The target is a blue (type 1) copper domain-containing protein from Bacteroidota.

Target sequence: MLNVWVWGLFLPLIFRGYNPGTESKAPKIYTVEIREMKFVPAEIRVNKGDTIVWVNRDMVAHNVTEEKSKAWASPLLPVGKSWKMVASKNSAYFCSLHPVMKGRIAVQ

Starting nanobody, numbered sequentially along the chain: EVQLVESGGGLVQAGGSLRLFCAASGFTVSNYQIAWLRQAPGKRREWVALIAPGNQTAYADSVKDRFTISRDNAKNTVSLQMNSLKPEDTAIYFCARQLSPRRFLWGQGTQVTVSS

Structure prediction before any mutation:
């Protein structure tokens, strides 16, 4: 049996069900760097409709290719080139030139 | 021991052409991405062109349609044909190969000077 506290027993008026309006109003832009043969960060959490920009910082060219069905892919990205995509669903991706390089998009 | 040696630089009038060569020893160029980069006085080194295994190529916007990268597997060389040269193409030109995630093999560079 929980004790009734003599200090304020009132929880904040806001409960855990509050949804921040910022997620629905303006899409955000997130950057993934490609450097040292890695995607940095390797996993990014975004909302549907947000933009992801990959920027290649390696002197070797890379690409970004959806892994399961190859549903999307960037062109070849030499150093300093970037490519962007609007996030729509959870995706695993990789560099098809360097298959050990893996990344993931988590759509919330 | 792996090496890259650039050659073919020189002085040329605007609108002219030069061909640069990148000779490799200690490895087979067709197995690696080979890039050309350049560094103009007072500027950061910038990427110019690359050739990947399977003959994919890419070019910086500033040189696209004027420069052509190619590979001669028999001579183990990569070359850069530079046409319609402009004064802003003046730089030291380097070829490069990645050795590890953080290390690159560079040549000594070859000077290209384009006079107006």
């Amino acid at each position: 049996m929980l004790n009734v506290w003599v200090w304020g027993l009132f929880l904040p008026l806001i409960f855990r069900g509050y949804n921040p309006g910022t997620e629905s109003k303006a899409p955000k832009i997130y950057t993934v760097e490609i450097r040292e043969m890695k995607f940095v960060p390797a996993e990014i959490r975004v909302n549907k409709g947000d933009t992801i920009v990959w920027v290649n910082r390696d002197m070797v060219a890379h690409n970004v290719t959806e892994e399961k069905s190859k549903a999307w892919a960037s062109p070849l990205l030499p150093v300093g080139k970037s490519w962007k995509m609007v996030a729509s669903k959870n995706s695993a991706y990789f560099c098809s030139l360097h298959p050990v390089m893996k990344g993931r998009i988590a759509v919330q | 021991e792996v090496q890259l040696v650039e050659s073919g630089g020189g002085l040329v009038q605007a609108g002219g052409s030069l061909r640069l060569f990148c000779a490799a020893s200690g490895f087979t160029v067709s197995n690696y991405q080979i890039a050309w980069l350049r560094q103009a006085p007072g500027k950061r080194r910038e990427w110019v062109a690359l050739i990947a295994p399977g003959n994919q190529t890419a070019y910086a916007d500033s040189v696209k349609d004027r420069f052509t990268i190619s590979r001669d597997n028999a001579k183990n060389t990569v070359s850069l044909q530079m046409n319609s040269l402009k004064p802003e193409d003046t730089a030291i030109y380097f070829c490069a190969r990645q050795l590890s995630p953080r290390r690159f093999l560079w040549g000594q560079g070859t000077q290209v000077t384009v006079s107006s």

All structures and binding effects described here are computed predictions, and none comes from an experiment.

The first trial is Q56M/T57D/Q98P. In CDR2, Q56 grazes target L76 and L97 and T57 grazes L76, while Q98 in CDR3 packs against target V60. Together the mutations are expected to strengthen the complex. M56 now packs against both leucines, D57 stays marginal, and P98 keeps the V60 contact. Binder P101 gains a contact with target D58 and a backbone hydrogen bond to M59, and binder W47 reaches target K81, although binder Q33 and R102 lose some packing. Methionine plausibly suits the leucines better than a polar amide, and proline may stiffen CDR3. All three mutations are carried forward as the running best.

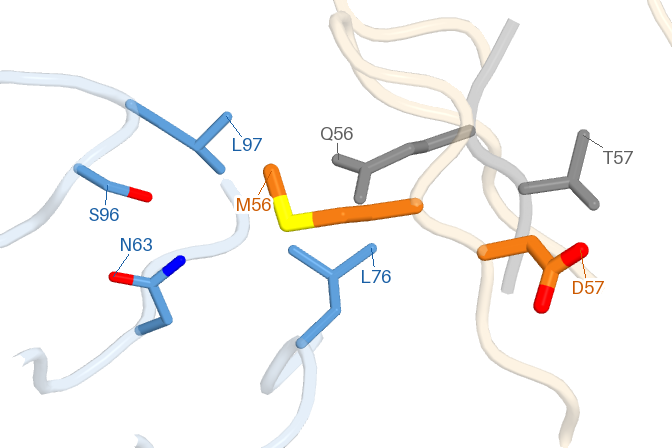
Q56M/T57D near target L76 and L97, with old side chains in gray, new ones in orange and target residues in blue. Only one of the repeated predictions is pictured each time, with dashes for its possible hydrogen bonds; the text goes by what most predictions agree on, which may be fewer bonds.

The second trial is L50R/F104L. L50 in CDR2 rests on target A61 and L76, and F104 in CDR3 on target M59. The pair is predicted to impair binding severely, and no reliable pose emerges. A charged arginine may be poorly accommodated on this nonpolar patch, though the smaller side chain at 104 could also contribute.

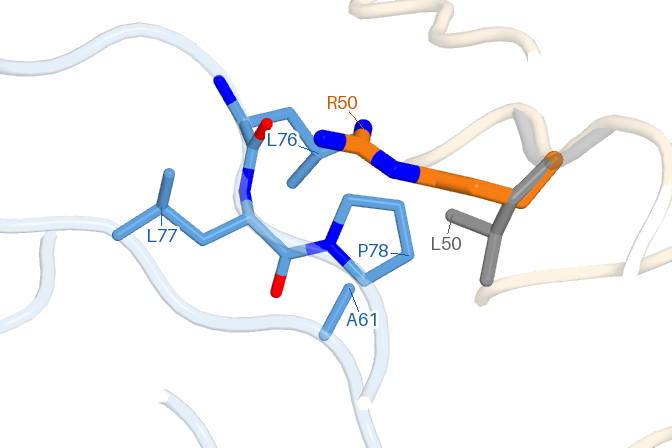
L50R, overlaid on the earlier pose, near target A61, L76 and P78.

In A58D/S100V, the CDR2 alanine being replaced packs against target L76 and P78, while the CDR3 serine only brushes target M59 and V60. The mutations make for a much worse predicted binder, with no dependable placement on the target. The cost of burying a carboxylate against leucine and proline is one possible cause.

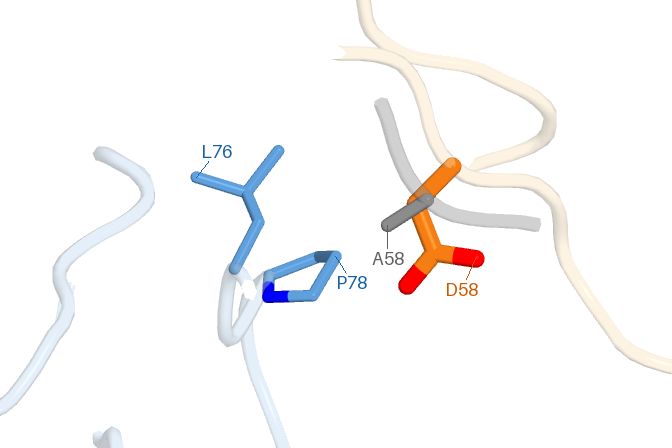
A58D beside target L76 and P78.

P98N removes the CDR3 proline that lies against target V60. After this mutation, the binder is expected to lose affinity relative to the running best, which retains proline. N98 still packs on V60, so the contacts do not explain the loss. A rigid, nonpolar ring may suit this site better than an amide, consistent with the earlier replacement of glutamine.

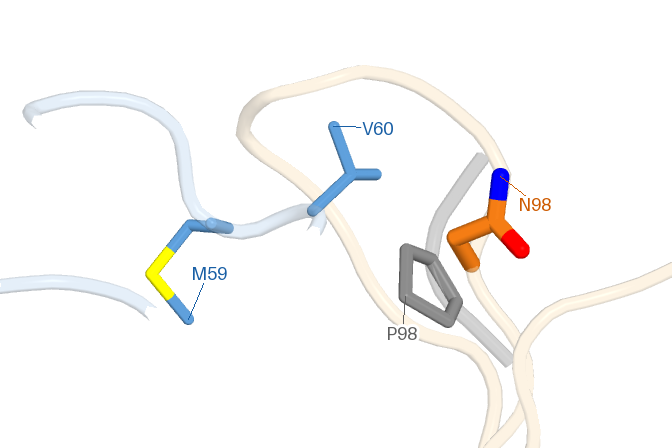
P98N beside target M59 and V60.

L50Y/R102N alters the leucine on target A61 and L76 and the CDR3 arginine that forms a salt bridge with target E36. The complex is expected to become much stronger. Y50 packs on target A61 and P78 and hydrogen-bonds to the M59 backbone, while N102 hydrogen-bonds to target E36, D58 and the M59 backbone. Binder Q33 and F104 also pack on target V60, and P101 forms a backbone hydrogen bond with it. Tyrosine appears to supply both a ring for the nonpolar surface and a hydroxyl that reaches the backbone, but this trial cannot apportion the gain. Both mutations enter the running best.

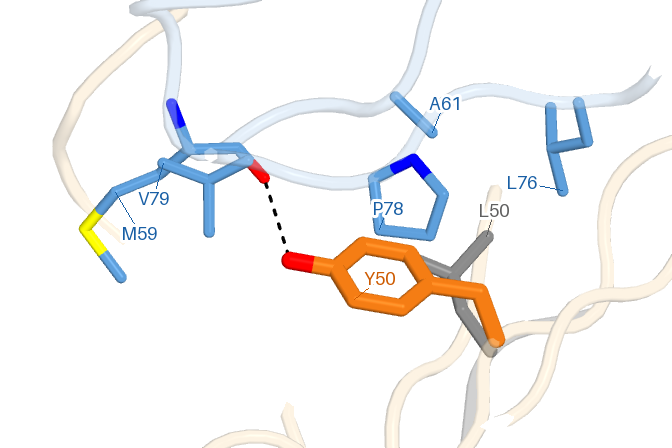
L50Y among target M59, A61, L76, P78 and V79.

Next is Q33V/P53W. Q33 in CDR1 packs on target V60 and A61 and hydrogen-bonds to the A61 backbone, whereas P53 in CDR2 makes only slight contact with target L97. Modelled binding deteriorates sharply, and the pose becomes uncertain. Valine cannot form the side-chain hydrogen bond, and a bulky tryptophan may crowd or reshape CDR2.

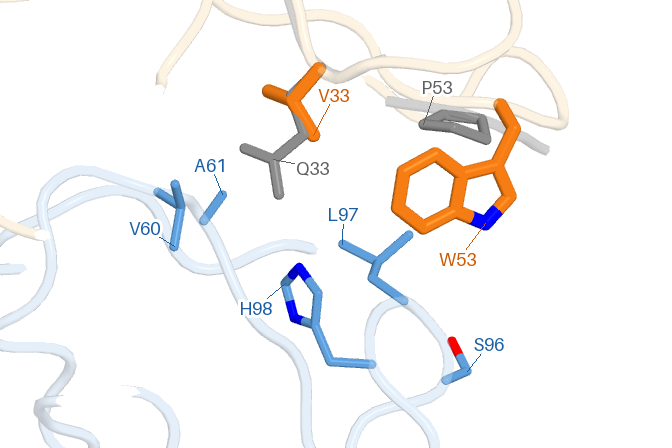
Q33V/P53W, superposed on the earlier pose, near target V60, A61 and L97.

P53L/A58V/F104M changes the proline near target L97, the alanine on target L76 and P78, and the phenylalanine on target M59 and V60. The result is a far poorer predicted binder that lacks a credible pose. All three replacements are nonpolar, so shape or loop conformation is a likelier problem than polarity.

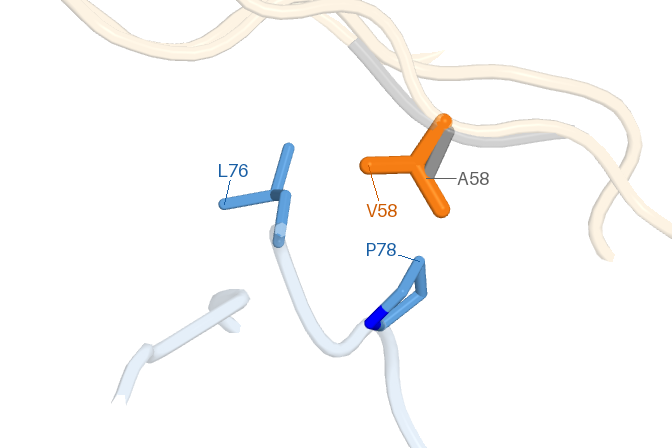
A58V, placed on the earlier pose, beside target L76 and P78.

Y50N/P98V/P101L replaces the tyrosine bonded to the target M59 backbone and two CDR3 prolines. P98 contacts target V60, while P101 packs on target M37 and D58 and makes backbone hydrogen bonds with M59 and V60. Predicted affinity falls far below that of the running best, and no binding mode is well supported. Asparagine probably lacks the reach of tyrosine, and losing both prolines may loosen the loop.

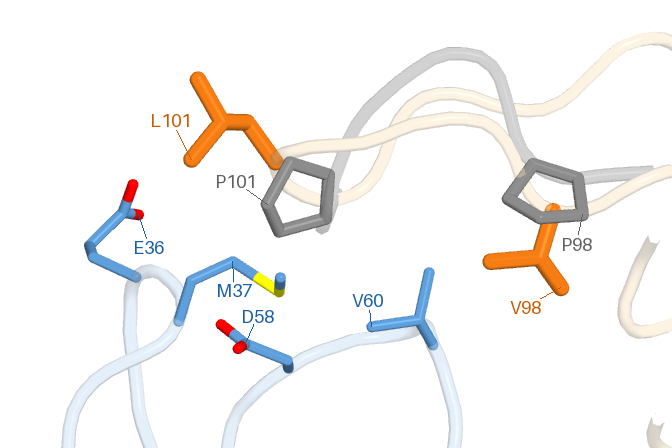
P101L/P98V, overlaid on the earlier pose, near target E36, M37, D58 and V60.

Y50V/A58M changes both CDR2 residues that touch target P78, of which Y50 also engages A61 and the M59 backbone, and A58 also meets L76. The mutations are expected to weaken the complex greatly. V50 packs on target L76 and P78, and M58 on P75, L76 and P78. However, the bond to M59 disappears, as does a hydrogen bond from framework W47 to the target V79 backbone. The added nonpolar contact apparently does not compensate for these losses.

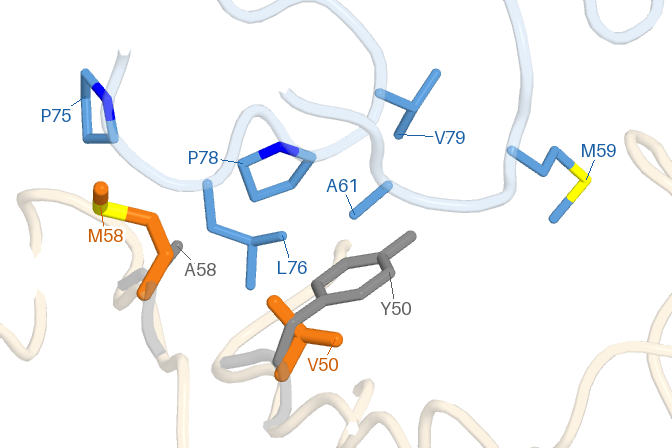
Y50V/A58M among target M59, A61, P75, L76 and P78.

A58S/P101N/N102Y affects the alanine on target L76 and P78, the proline lying along target D58 to V60, and the asparagine bonded to target E36, D58 and M59. The combination severely impairs predicted binding and leaves the pose unresolved. Changing adjacent CDR3 residues may disturb their backbone pairing with the target, and serine brings a polar group to a nonpolar site.

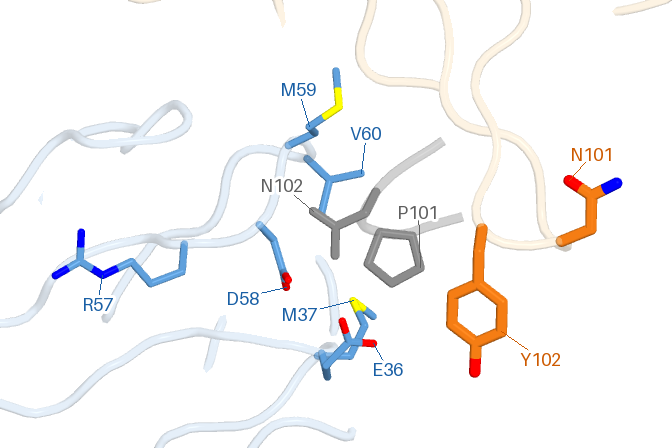
N102Y/P101N, superposed on the earlier pose, near target E36, M37, D58, M59 and V60.

In Y50N/A52V/S100A, the tyrosine on target M59, A61 and P78 is replaced along with A52, a CDR2 residue packed on target L76 and L97, and S100, which skims target V60. This makes for a much worse binder in the prediction, without a trustworthy pose. The loss of tyrosine is again a plausible cause, and valine may be too large for position 52.

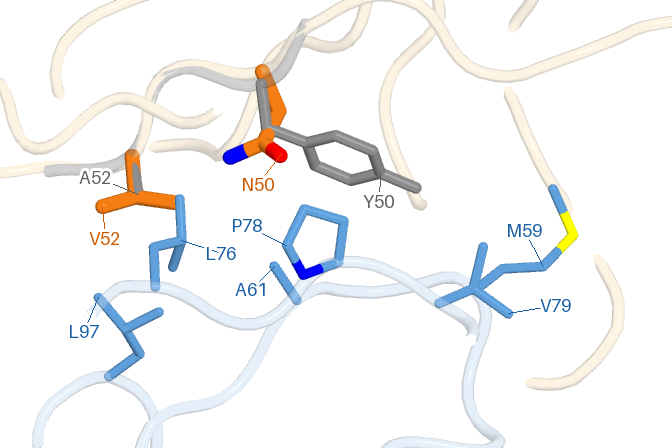
Y50N/A52V, placed on the earlier pose, near target M59, A61, L76, P78 and L97.

Q33T/N102T puts threonine at two hydrogen-bonding positions, Q33 facing the target A61 backbone and N102 facing target E36, D58 and M59. A large loss in affinity is predicted, and the binder cannot be placed with confidence. Threonine is polar but short and branched, so it may not reach the partner that glutamine does. Its effect at 102 cannot be separated.

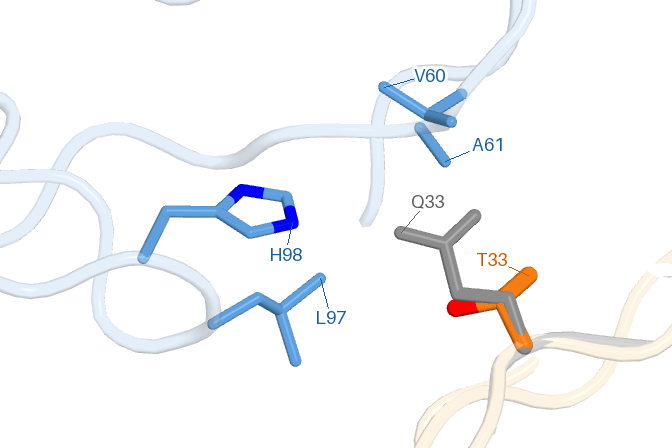
Q33T, overlaid on the earlier pose, near target V60, A61, L97 and H98.

Q33E exchanges the amide that sits on target V60 and A61 for a carboxylate of similar size. This single mutation is expected to weaken the complex substantially. E33 retains the packing and the hydrogen bond to A61, but binder P101 loses its backbone bond to target V60, and N102 its bonds to target D58 and M59. Similar shape thus appears insufficient, perhaps because a partly buried negative charge is costly and unsettles the neighboring CDR3.

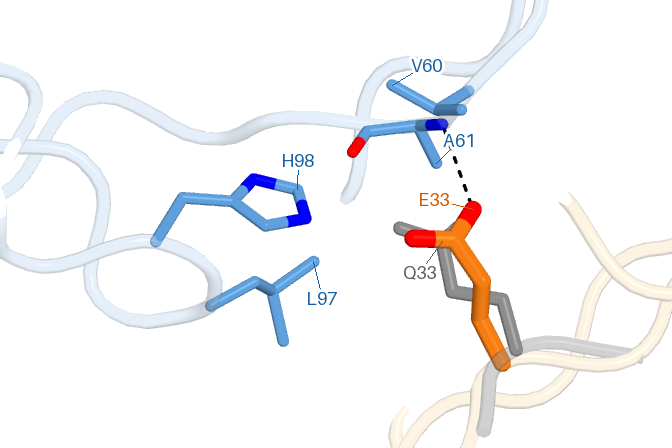
Q33E near target V60, A61, L97 and H98.

N102K replaces the asparagine that hydrogen-bonds to target E36, D58 and the M59 backbone. The mutation improves predicted binding and joins the running best. K102 only grazes target E36 and M59, binder Q33 and F104 stop packing on target V60, and P101 loses its backbone bond to that residue. The contacts therefore do not account for the gain. Longer-range attraction to acidic E36 and D58 is possible, although the positively charged arginine was lost from this position in an earlier trial that also improved the prediction.

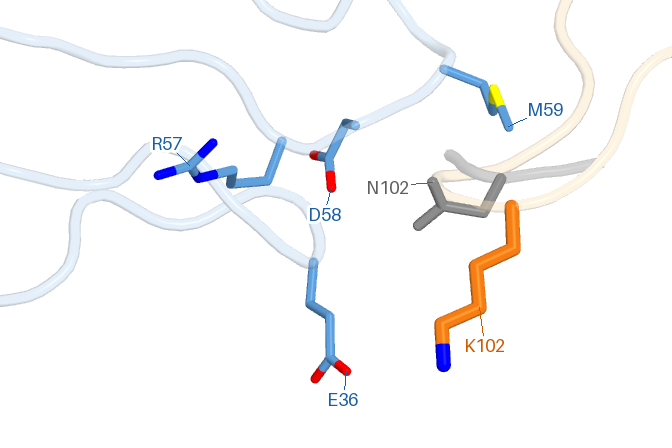
N102K near target E36, R57, D58 and M59.

Q33M/A58G/S100M changes the glutamine bonded to target A61, the alanine on target L76 and P78, and the serine at the edge of target M59 and V60. The variant is a far weaker predicted binder with no convincing pose. Methionine cannot reproduce the glutamine hydrogen bond, and glycine removes the methyl group available for packing at 58.

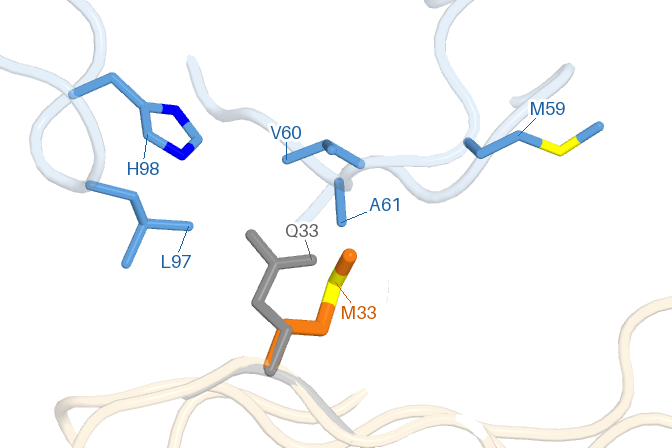
Q33M, superposed on the earlier pose, near target M59, V60 and A61.

P53D/A58K/K102L replaces the proline skimming target L97, the alanine on target L76 and P78, and the lysine loosely touching target E36 and M59. Computed affinity drops steeply from the running best, and the pose is unreliable. The variant moves charges toward nonpolar target residues and removes one near the acidic ones, any of which could be unfavorable.

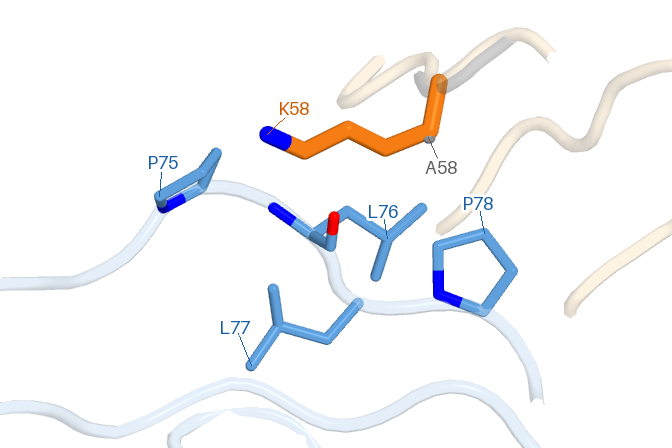
A58K, placed on the earlier pose, near target P75, L76 and P78.

Y50H substitutes a smaller ring for the tyrosine that packs on target A61 and P78 and bonds to the M59 backbone. The complex is expected to be much weaker. H50 packs on target A61, L76 and P78 but makes no bond to M59, and binder W47 again loses its bond to target V79. As a single mutation, this isolates the value of tyrosine and suggests that its length and hydroxyl matter beyond ring packing.

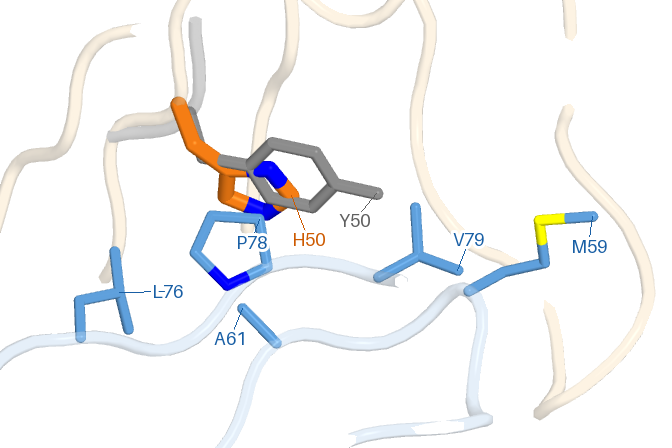
Y50H among target M59, A61, L76, P78 and V79.

S100D/F104I changes the serine brushing target M59 and V60 and the phenylalanine packed on M59. Predicted binding is worse than for the running best. D100 remains peripheral and I104 still packs on M59, so the contacts offer no clear explanation. An added negative charge near target E36 and D58, or the loss of the aromatic ring, may be responsible.

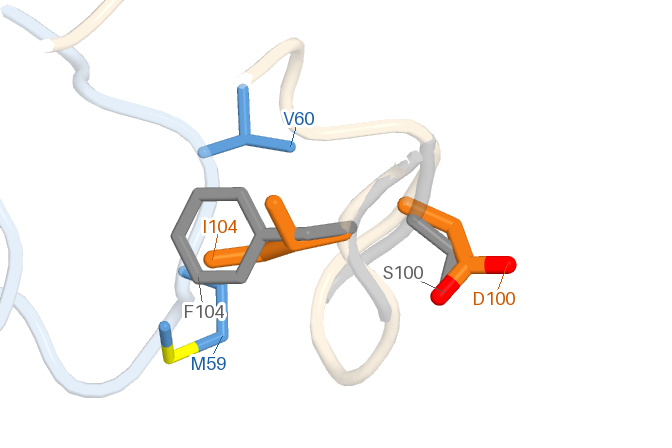
S100D/F104I beside target M59 and V60.

The best design overall is the one obtained with N102K. It differs from the start by L50Y/Q56M/T57D/Q98P/R102K, has a confidently modelled interface, and is predicted to bind far better.

Final sequence: EVQLVESGGGLVQAGGSLRLFCAASGFTVSNYQIAWLRQAPGKRREWVAYIAPGNMDAYADSVKDRFTISRDNAKNTVSLQMNSLKPEDTAIYFCARPLSPKRFLWGQGTQVTVSS

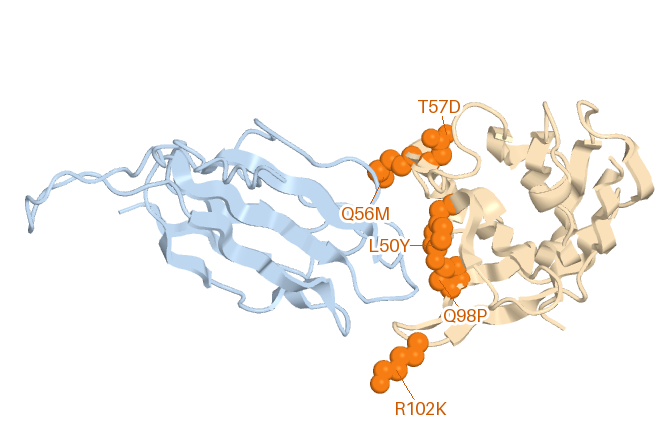
The whole final complex, with the target in pale blue, the binder in pale orange and side chains that differ from the start as orange spheres.

The predictions favor a binder that hydrogen-bonds to the exposed backbone of target M59 to A61 while covering the surrounding nonpolar side chains. The clearest preferences, each supported by a single mutation, are a neutral glutamine at binder position 33 for the A61 backbone, tyrosine at 50 for the M59 backbone and for packing on A61 and P78, and proline at 98 against V60. Lysine is preferred to asparagine at 102, despite making little direct contact.

Support for the other positions is less direct. In CDR2, small alanines at 52 and 58 and methionine at 56 cover target L76, P78 and L97. In CDR3, P101 packs on target E36, M37 and D58 and pairs with the M59 backbone, while F104 rests on the M59 side chain. Framework W47 engages target P78, V79 and K81, and binder D61 forms a salt bridge with K81; neither is varied in these trials.

The predictions disfavor a negative charge at 33 and smaller replacements for Y50. They also suggest avoiding charges against the target L76 and P78 patch and retaining A58, P53 and S100, although every unfavorable change at those positions comes alongside other mutations.